The starting design was a 63-residue minibinder with three helices, modelled against a polyketide cyclase/dehydrase/lipid transport protein from Pseudonocardiaceae. All structures and binding outcomes here were predicted by computation, and none was measured experimentally.

Target sequence: MSSIQHSVEVDVPVATAYNQWTQFETFPHFADFLHQVLQRTDTQVHGTIDVEGRQHVFEIDLVEQRPDERIVWQTAHGPEHRAVVTFDALDDRHSRVTVGTSVPEAARETAGRLVERGLAGFKRYVESRGRESGAWRGSITSSSTPGGTALPRVSYGPPR

Starting design: VRVWTEAEAREFVEFLIQSFRRGKIDGELLLAAILMTYGFFPSDELFRELLRRAQRVIREAEQ

Modelled complex:
């Protein structure tokens, strides 16, 4: 496994960047390899890739959301693959978005280029809109699951 | 949702490779599709084998 991490600075406040990122169904506007993204539950996201009219579905679980700070997601099935998205305020009108993940060494260069391209697309998209709307502002971290409990740490699945 | 059998994984990656060879997708989309579907592969070893195969196909096409 090899670690990759890429950042982009965006000319929007950190809350705007975070709010836009939580609108997962907008991802195809700036991640051009995605055909459609549908959020099925507060913690389950389904995406599709369309190649020559054949659609292939994949699933992502949202395992942590801290408003204006971070989002963690992972593959829902098979071998584990996690991505961490962090948000930092640079000032009241500028922010930094960072994506980090671990991938097999064979995938490192390719995954790095895809993350960088997705971040550049996100920057263009969020800056062109000025302000995102409809964002979820809740938390999935310790506020929904006491430490040491058997309950999942996600906060927006069905009531636990 | 279940993971793919080995045969299903191989058919998926072969389909993507042929789409690349026909010029319908570029090399980055080919590799992105494999990466985004990682969770459906029956093992990490098969995933790495098929990813390396796709990478090799892309490299040969650039020559």
């Amino acid at each position: 496994m090899s670690s990759i991490q890429h950042s982009v600075e965006v000319d929007v406040p950190v809350a705007t960047a975070y709010n836009q990122w939580t609108q997962f169904e907008t991802f195809p506007h700036f991640a051009d390899f995605l055909h459609q993204v549908l959020q099925r539950t507060d913690t389950q996201v389904h995406g599709t890739i369309d190649v020559e009219g054949r659609q292939h579905v994949f699933e992502i679980d949202l395992v942590e959301q801290r408003p204006d700070e971070r989002i963690v997601w992972q593959t829902a099935h098979g071998p584990e693959h996690r991505a961490v998205v962090t948000f930092d305020a640079l000032d009241d009108r500028h922010s930094r978005v960072t994506v980090g993940t671990s991938v097999p060494e064979a995938a490192r260069e390719t995954a790095g280029r895809l993350v960088e391209r997705g971040l550049a697309g996100f920057k263009r998209y969020v800056e062109s809109r000025g302000r995102e709307s409809g964002a979820w502002r809740g938390s999935i971290t310790s506020s929904s699951t006491p430490g040491g409990t058997a309950l999942p740490r996600v906060s927006y699945g069905p009531p636990r | 949702v279940r993971v793919w059998t080995e045969a299903e994984a191989r058919e998926f990656v072969e389909f993507l490779i042929q789409s690349f060879r026909r010029g319908k997708i570029d090399g980055e989309l080919l590799l992105a599709a494999i990466l985004m579907t990682y969770g459906f592969f029956p093992s990490d070893e098969l995933f790495r084998e098929l990813l390396r195969r796709a990478q090799r196909v892309i490299r040969e096409a650039e020559q």

The binder's second helix lay at the centre of the interface, setting Leu29, Ala32, Leu35 and Met36 against a nonpolar target surface that included Phe33, Ile49, Ala111 and Leu114. Its first helix ran along the target's Val51, Glu52, Arg54 and His56, and its third met the target's Pro104, Ala106 and Ala107. Each mutation was made in the working design, meaning the best binder up to that point.

## Design 1: position 33

Mutating alanine 33 to leucine in the second helix left predicted binding unchanged. Both side chains rested on the target's Ile49, so the extra bulk found no new partner. The starting design remained the working design.

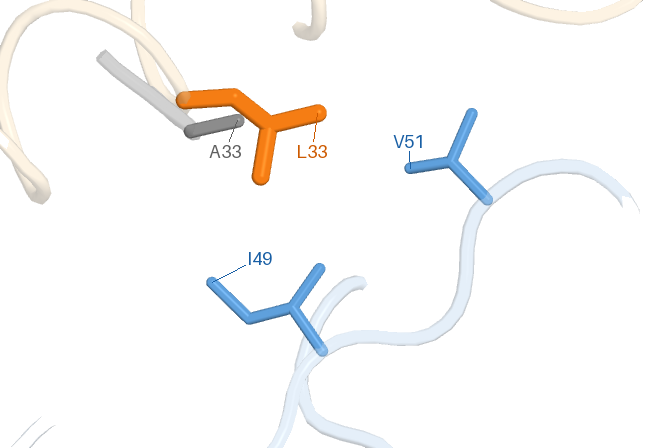
Alanine 33 to leucine, with the old side chain in gray, the new one in orange, and target residues Ile49 and Val51 in blue. Only one of the repeated predictions is pictured each time, with dashes for its possible hydrogen bonds; some don't hold up in repeat predictions, and the text doesn't count them.

## Design 2: position 1

At the binder's N-terminus, valine 1 to glutamate was predicted to be neutral. Packing against the target's Glu59 and His77 gave way to a backbone hydrogen bond to His77, apparently an even trade. Valine stayed.

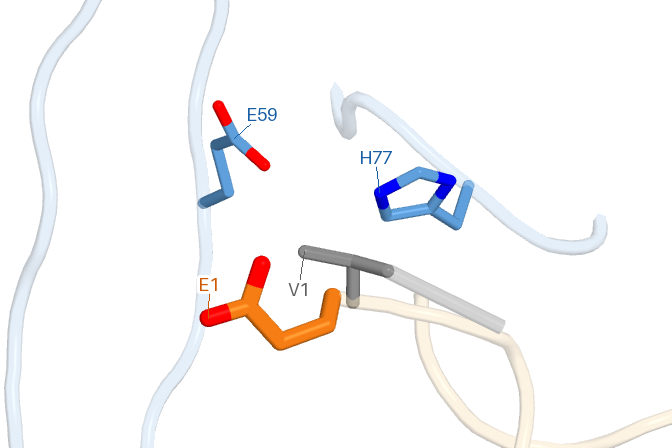
Valine 1 to glutamate, beside target Glu59 and His77.

## Design 3: position 32

Changing alanine 32 to valine made no appreciable difference to computed binding and was not kept. This second-helix position touched the target's Phe33 and Leu114 either way, suggesting that a slightly larger side chain fitted but added little.

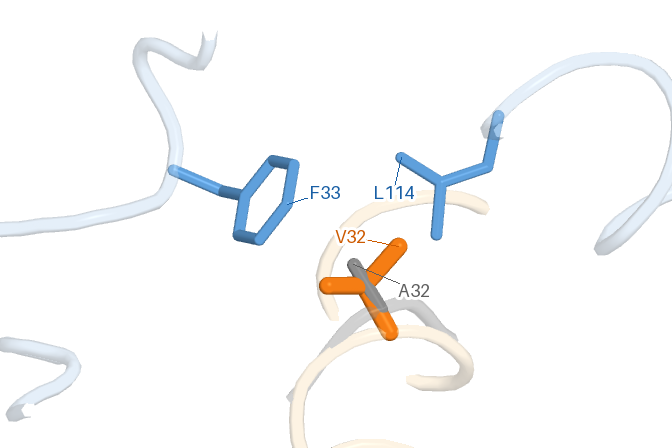
Alanine 32 to valine, with target Phe33 and Leu114.

## Design 4: position 3

Predicted binding held steady with valine 3 to asparagine, in the binder's opening loop. Valine had only grazed the target's Gly78, whereas asparagine hydrogen-bonded to its backbone. That bond may simply have replaced one to water, and the mutation was set aside.

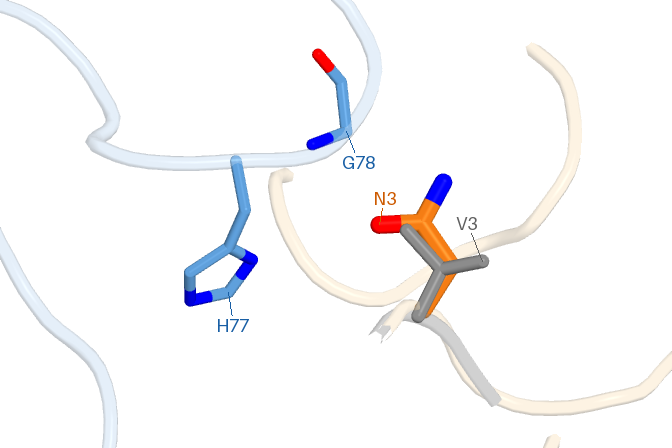
Valine 3 to asparagine, near target His77 and Gly78.

## Design 5: position 11

Glutamate 11 to glutamine, in the first helix, was predicted to be neutral. The salt bridge to the target's Arg54 disappeared and glutamine found no lasting partner, which implied that the ion pair contributed little. Glutamate was retained.

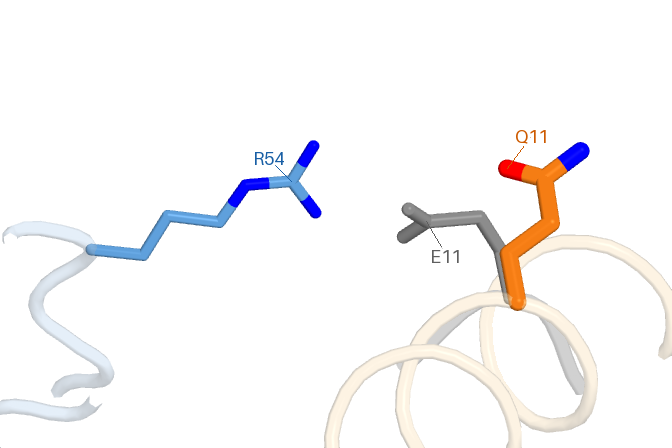
Glutamate 11 to glutamine, with target Arg54.

## Design 6: position 44

Aspartate 44 to asparagine was expected neither to help nor to hurt. From the third helix, aspartate had only brushed the target's Pro104 and Pro79, and asparagine made no stable contact. There was probably little to lose, and the working design stood.

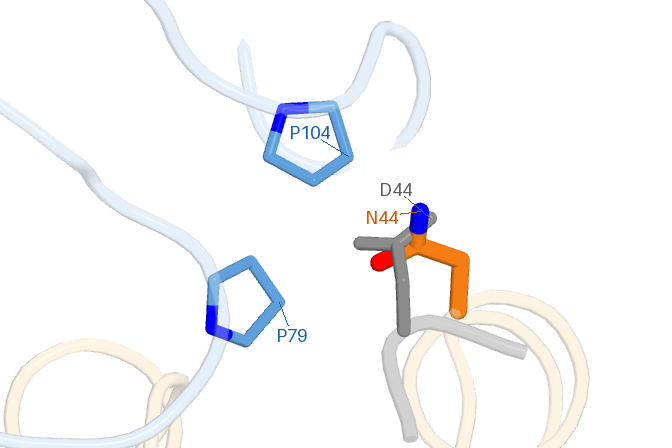
Aspartate 44 to asparagine, near target Pro79 and Pro104.

## Design 7: position 12

With phenylalanine 12 to histidine in the first helix, computed binding stayed level. Histidine preserved the packing against the target's His56 and added a hydrogen bond to it. Either ring seemed to serve, and phenylalanine remained.

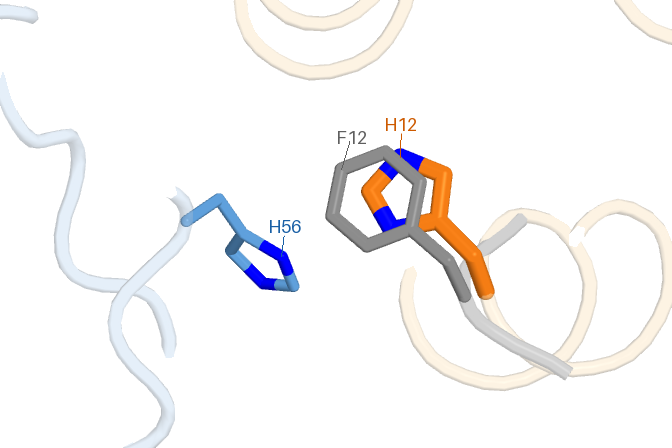
Phenylalanine 12 to histidine, beside target His56.

## Design 8: position 44

Mutating aspartate 44 to glutamate left predicted binding unchanged. The longer side chain reached the target's Pro104, and binder Phe40 picked up target His77. These added contacts brought no evident benefit, so the mutation was dropped.

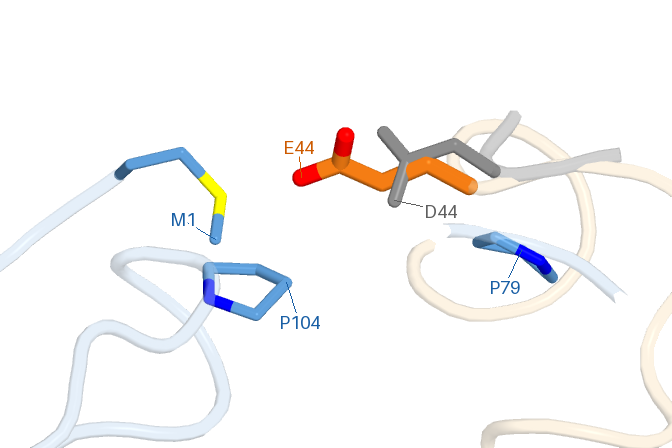
Aspartate 44 to glutamate, with target Met1, Pro79 and Pro104.

## Design 9: position 39

Glycine 39 to serine, late in the second helix, was predicted to be neutral and was not adopted. Glycine's backbone hydrogen bond with the target's Gly78 was lost. Serine leaned on target Thr75 instead, and binder Gln55 gained a hydrogen bond to target Thr110, perhaps in compensation.

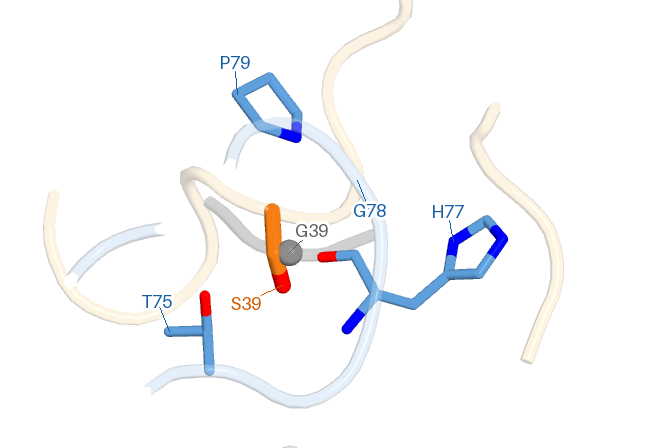
Glycine 39 to serine, among target Thr75, His77, Gly78 and Pro79.

## Design 10: position 48

On mutation of arginine 48 to valine in the third helix, computed binding went up sharply. Arginine had touched only the target's Pro104, while valine covered both Pro104 and Ala106. Binder Tyr38, Phe40 and Phe47 also gained contacts, with target Pro104, His77 and Ala107 respectively. A compact nonpolar side chain probably suited this proline and alanine patch better than a long charged one, letting the aromatic rings settle in. This became the working design.

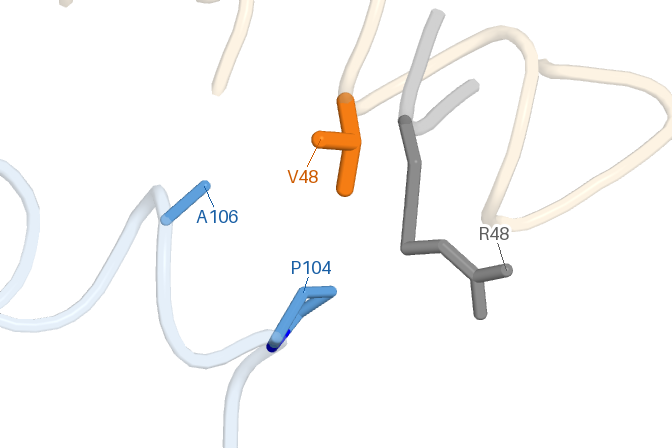
Arginine 48 to valine, beside target Pro104 and Ala106.

## Design 11: position 15

Phenylalanine 15 to glutamine, in the first helix, was predicted to be deleterious and was discarded. The ring had lain against the target's Val51 and Arg54, whereas glutamine offered only a hydrogen bond to Arg54. That apparently did not repay the lost nonpolar packing.

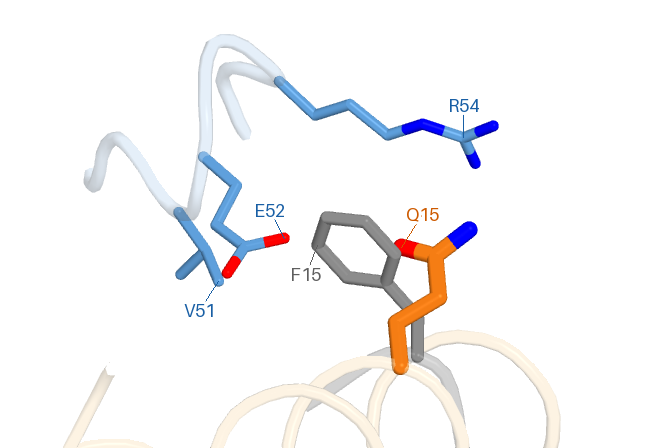
Phenylalanine 15 to glutamine, with target Val51, Glu52 and Arg54.

## Design 12: position 47

Changing phenylalanine 47 to glutamate greatly reduced predicted binding. The third-helix ring had covered the target's Pro104 and Ala107, but glutamate scarcely reached Pro104. Binder Phe40, Val48 and Gln55 also lost contacts, with target His77, Ala106 and Thr110 respectively. Replacing a ring with a charge on this nonpolar patch likely loosened the wider interface, and phenylalanine stayed.

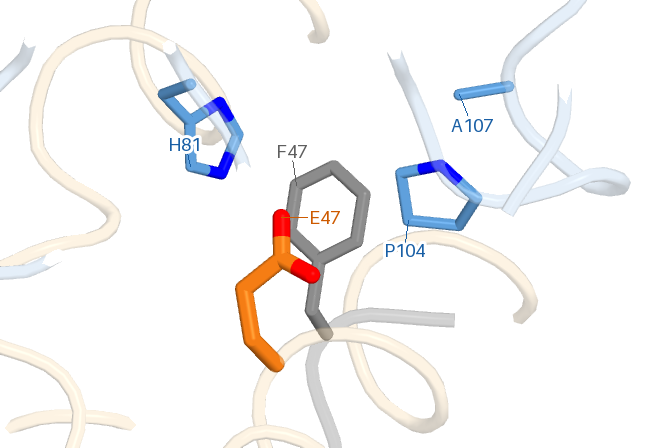
Phenylalanine 47 to glutamate, near target His81, Pro104 and Ala107.

## Design 13: position 15

Predicted binding was unchanged by phenylalanine 15 to tyrosine. Tyrosine kept the packing against the target's Val51 and Arg54, reached His56, and hydrogen-bonded to the Val51 backbone. The cost of stripping water from its hydroxyl may have offset those gains. It was not carried forward.

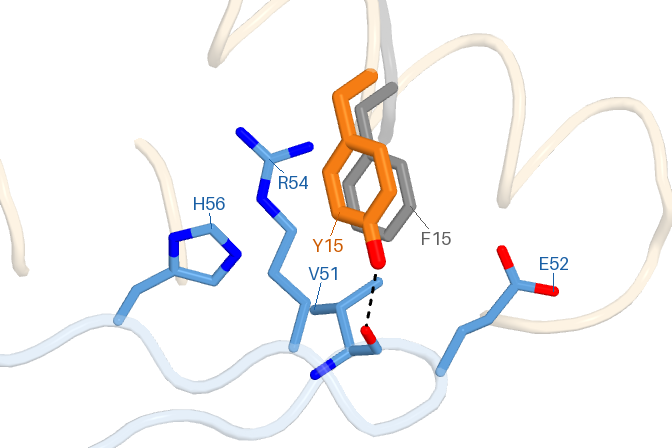
Phenylalanine 15 to tyrosine, with target Val51, Glu52, Arg54 and His56.

## Design 14: position 48

Valine 48 to aspartate was expected to hurt. Aspartate held on to the target's Ala106 but lost Pro104, and binder Phe40 came away from target His77. With both a long positive and a short negative residue faring worse than valine, nonpolar character seemed to matter beyond size alone. Valine was kept.

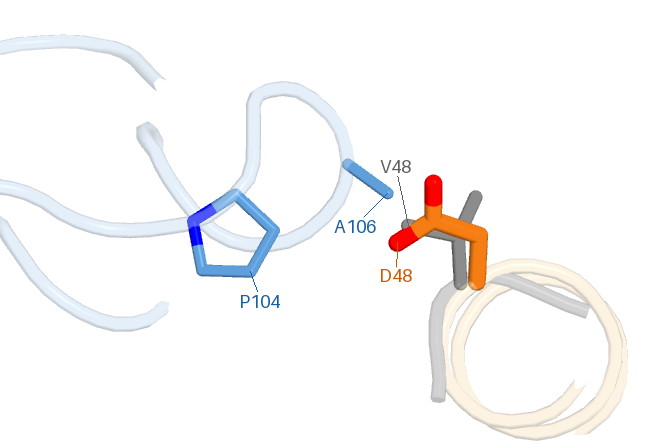
Valine 48 to aspartate, beside target Pro104 and Ala106.

## Design 15: position 16

Shortening leucine 16 to valine in the first helix was predicted to be neutral. Both residues met the target's Val51, so either aliphatic side chain appeared adequate. The working design kept leucine.

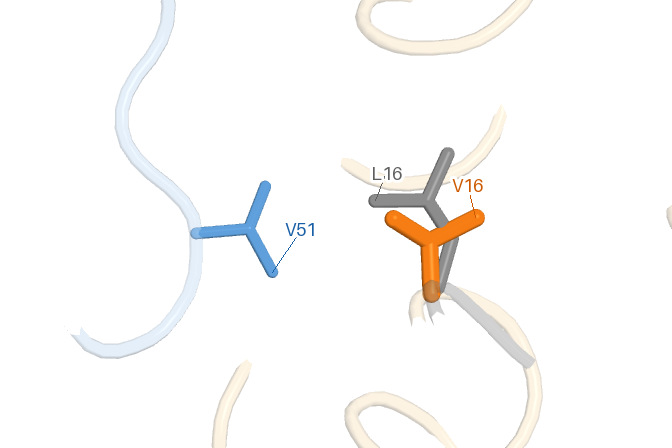
Leucine 16 to valine, with target Val51.

## Design 16: position 51

Leucine 51 to phenylalanine, in the third helix, improved predicted binding. In the working design leucine had touched only the target's Ala107, while the ring spanned Ala106, Ala107 and Thr110. This broader coverage of the target helix seemed to outweigh losses elsewhere, including binder Leu31 on target Thr110 and binder Val48 on target Ala106. Phe51 joined Val48 in the working design.

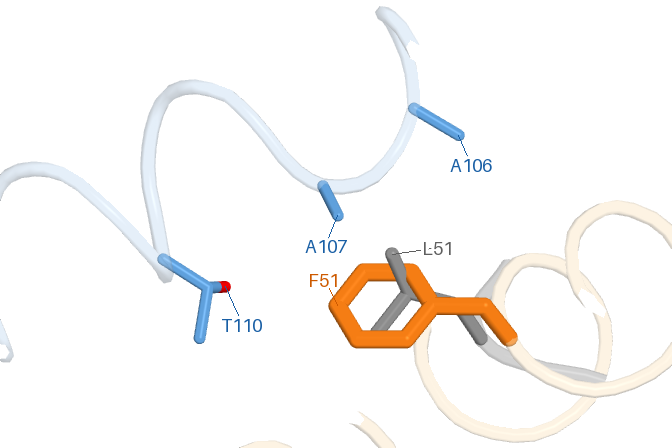
Leucine 51 to phenylalanine, alongside target Ala106, Ala107 and Thr110.

## Design 17: position 51

With phenylalanine 51 to tyrosine, computed binding went down. The ring still lay on the target's Ala106 and Ala107, but a hydrogen bond replaced its packing against Thr110, and binder Tyr38 lost target Pro79. The site appeared to prefer nonpolar contact to a hydroxyl, so phenylalanine remained.

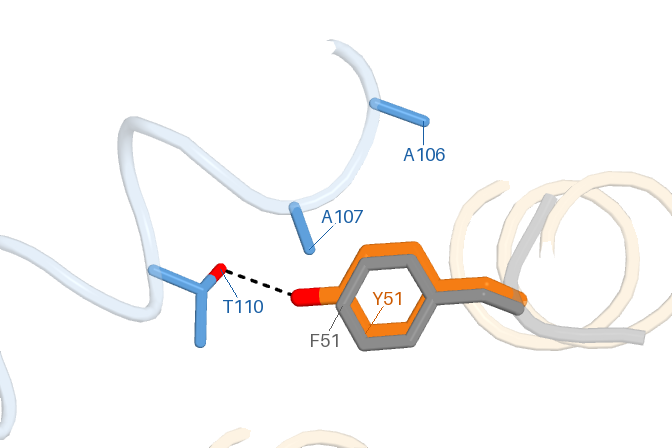
Phenylalanine 51 to tyrosine, with target Ala106, Ala107 and Thr110.

## Design 18: position 15

Phenylalanine 15 to valine was predicted to be beneficial. Valine kept the contact with the target's Arg54 and gave up Val51, which binder Phe12 now reached. Binder Val1 and Leu16 gained contacts with target Val57 and Glu52 respectively, while losses included the salt bridge from binder Arg22 to target Glu52. A smaller residue that was still nonpolar may have let the first helix repack. Val15 entered the working design.

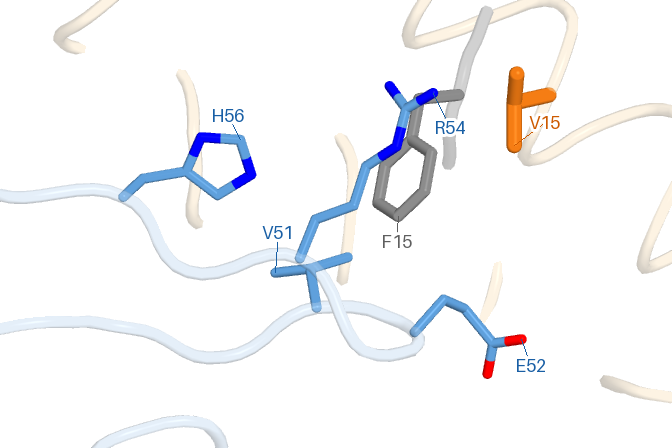
Phenylalanine 15 to valine, near target Val51, Glu52, Arg54 and His56.

## Design 19: position 12

Mutating phenylalanine 12 to aspartate reduced predicted binding. Aspartate formed a salt bridge with the target's Arg54 and a hydrogen bond to His56, but the packing against Val51 and His56 was gone. Since histidine had been tolerated in an earlier design, losing the ring was the likely cause. The mutation was not kept.

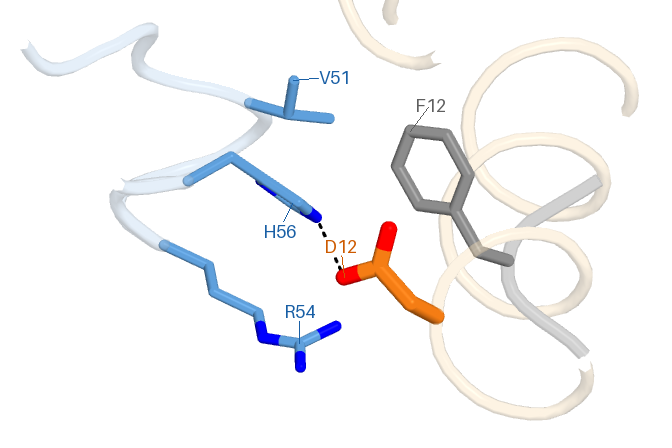
Phenylalanine 12 to aspartate, with target Val51, Arg54 and His56.

## The final design

Design 18 was the best overall, with predicted binding far above that of the start. It combined arginine 48 to valine, leucine 51 to phenylalanine and phenylalanine 15 to valine.

Final sequence: VRVWTEAEAREFVEVLIQSFRRGKIDGELLLAAILMTYGFFPSDELFVELFRRAQRVIREAEQ

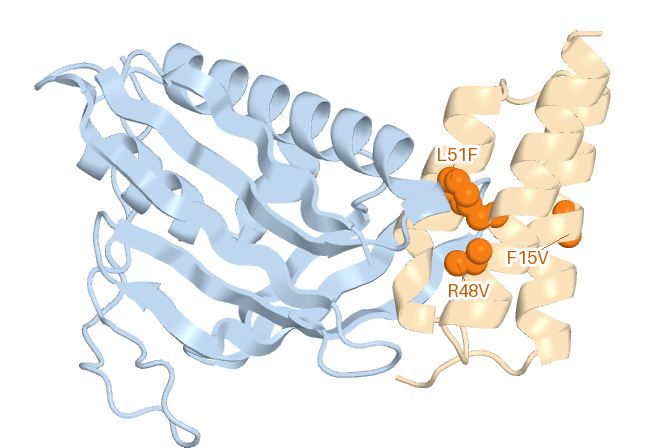
The whole final complex, with the target in pale blue, the binder in pale orange, and side chains that differ from the start as orange spheres.

## What the target wanted from a binder

Above all, the predictions favored nonpolar coverage of the target's Pro104, Ala106, Ala107 and Thr110, supplied by phenylalanines at binder positions 47 and 51 and a compact valine at 48. Along the target's Val51, Arg54 and His56, they favored a ring at binder position 12 and a small hydrophobic residue at 15.

Between these patches, binder Leu29, Ala32, Leu35 and Met36 covered the surface around target Phe33 and Leu114, while binder Tyr38 and Phe40 reached target Pro79 and Phe58 respectively. Of these binder residues only Ala32 was varied, and enlarging it or its neighbour Ala33 brought no predicted gain.

The predictions argued against either charge at binder position 48, acidic residues at 12 and 47, glutamine at 15 and tyrosine at 51. New hydrogen bonds or salt bridges from a mutated residue never raised computed binding, whereas every mutation that did raise it introduced a nonpolar side chain.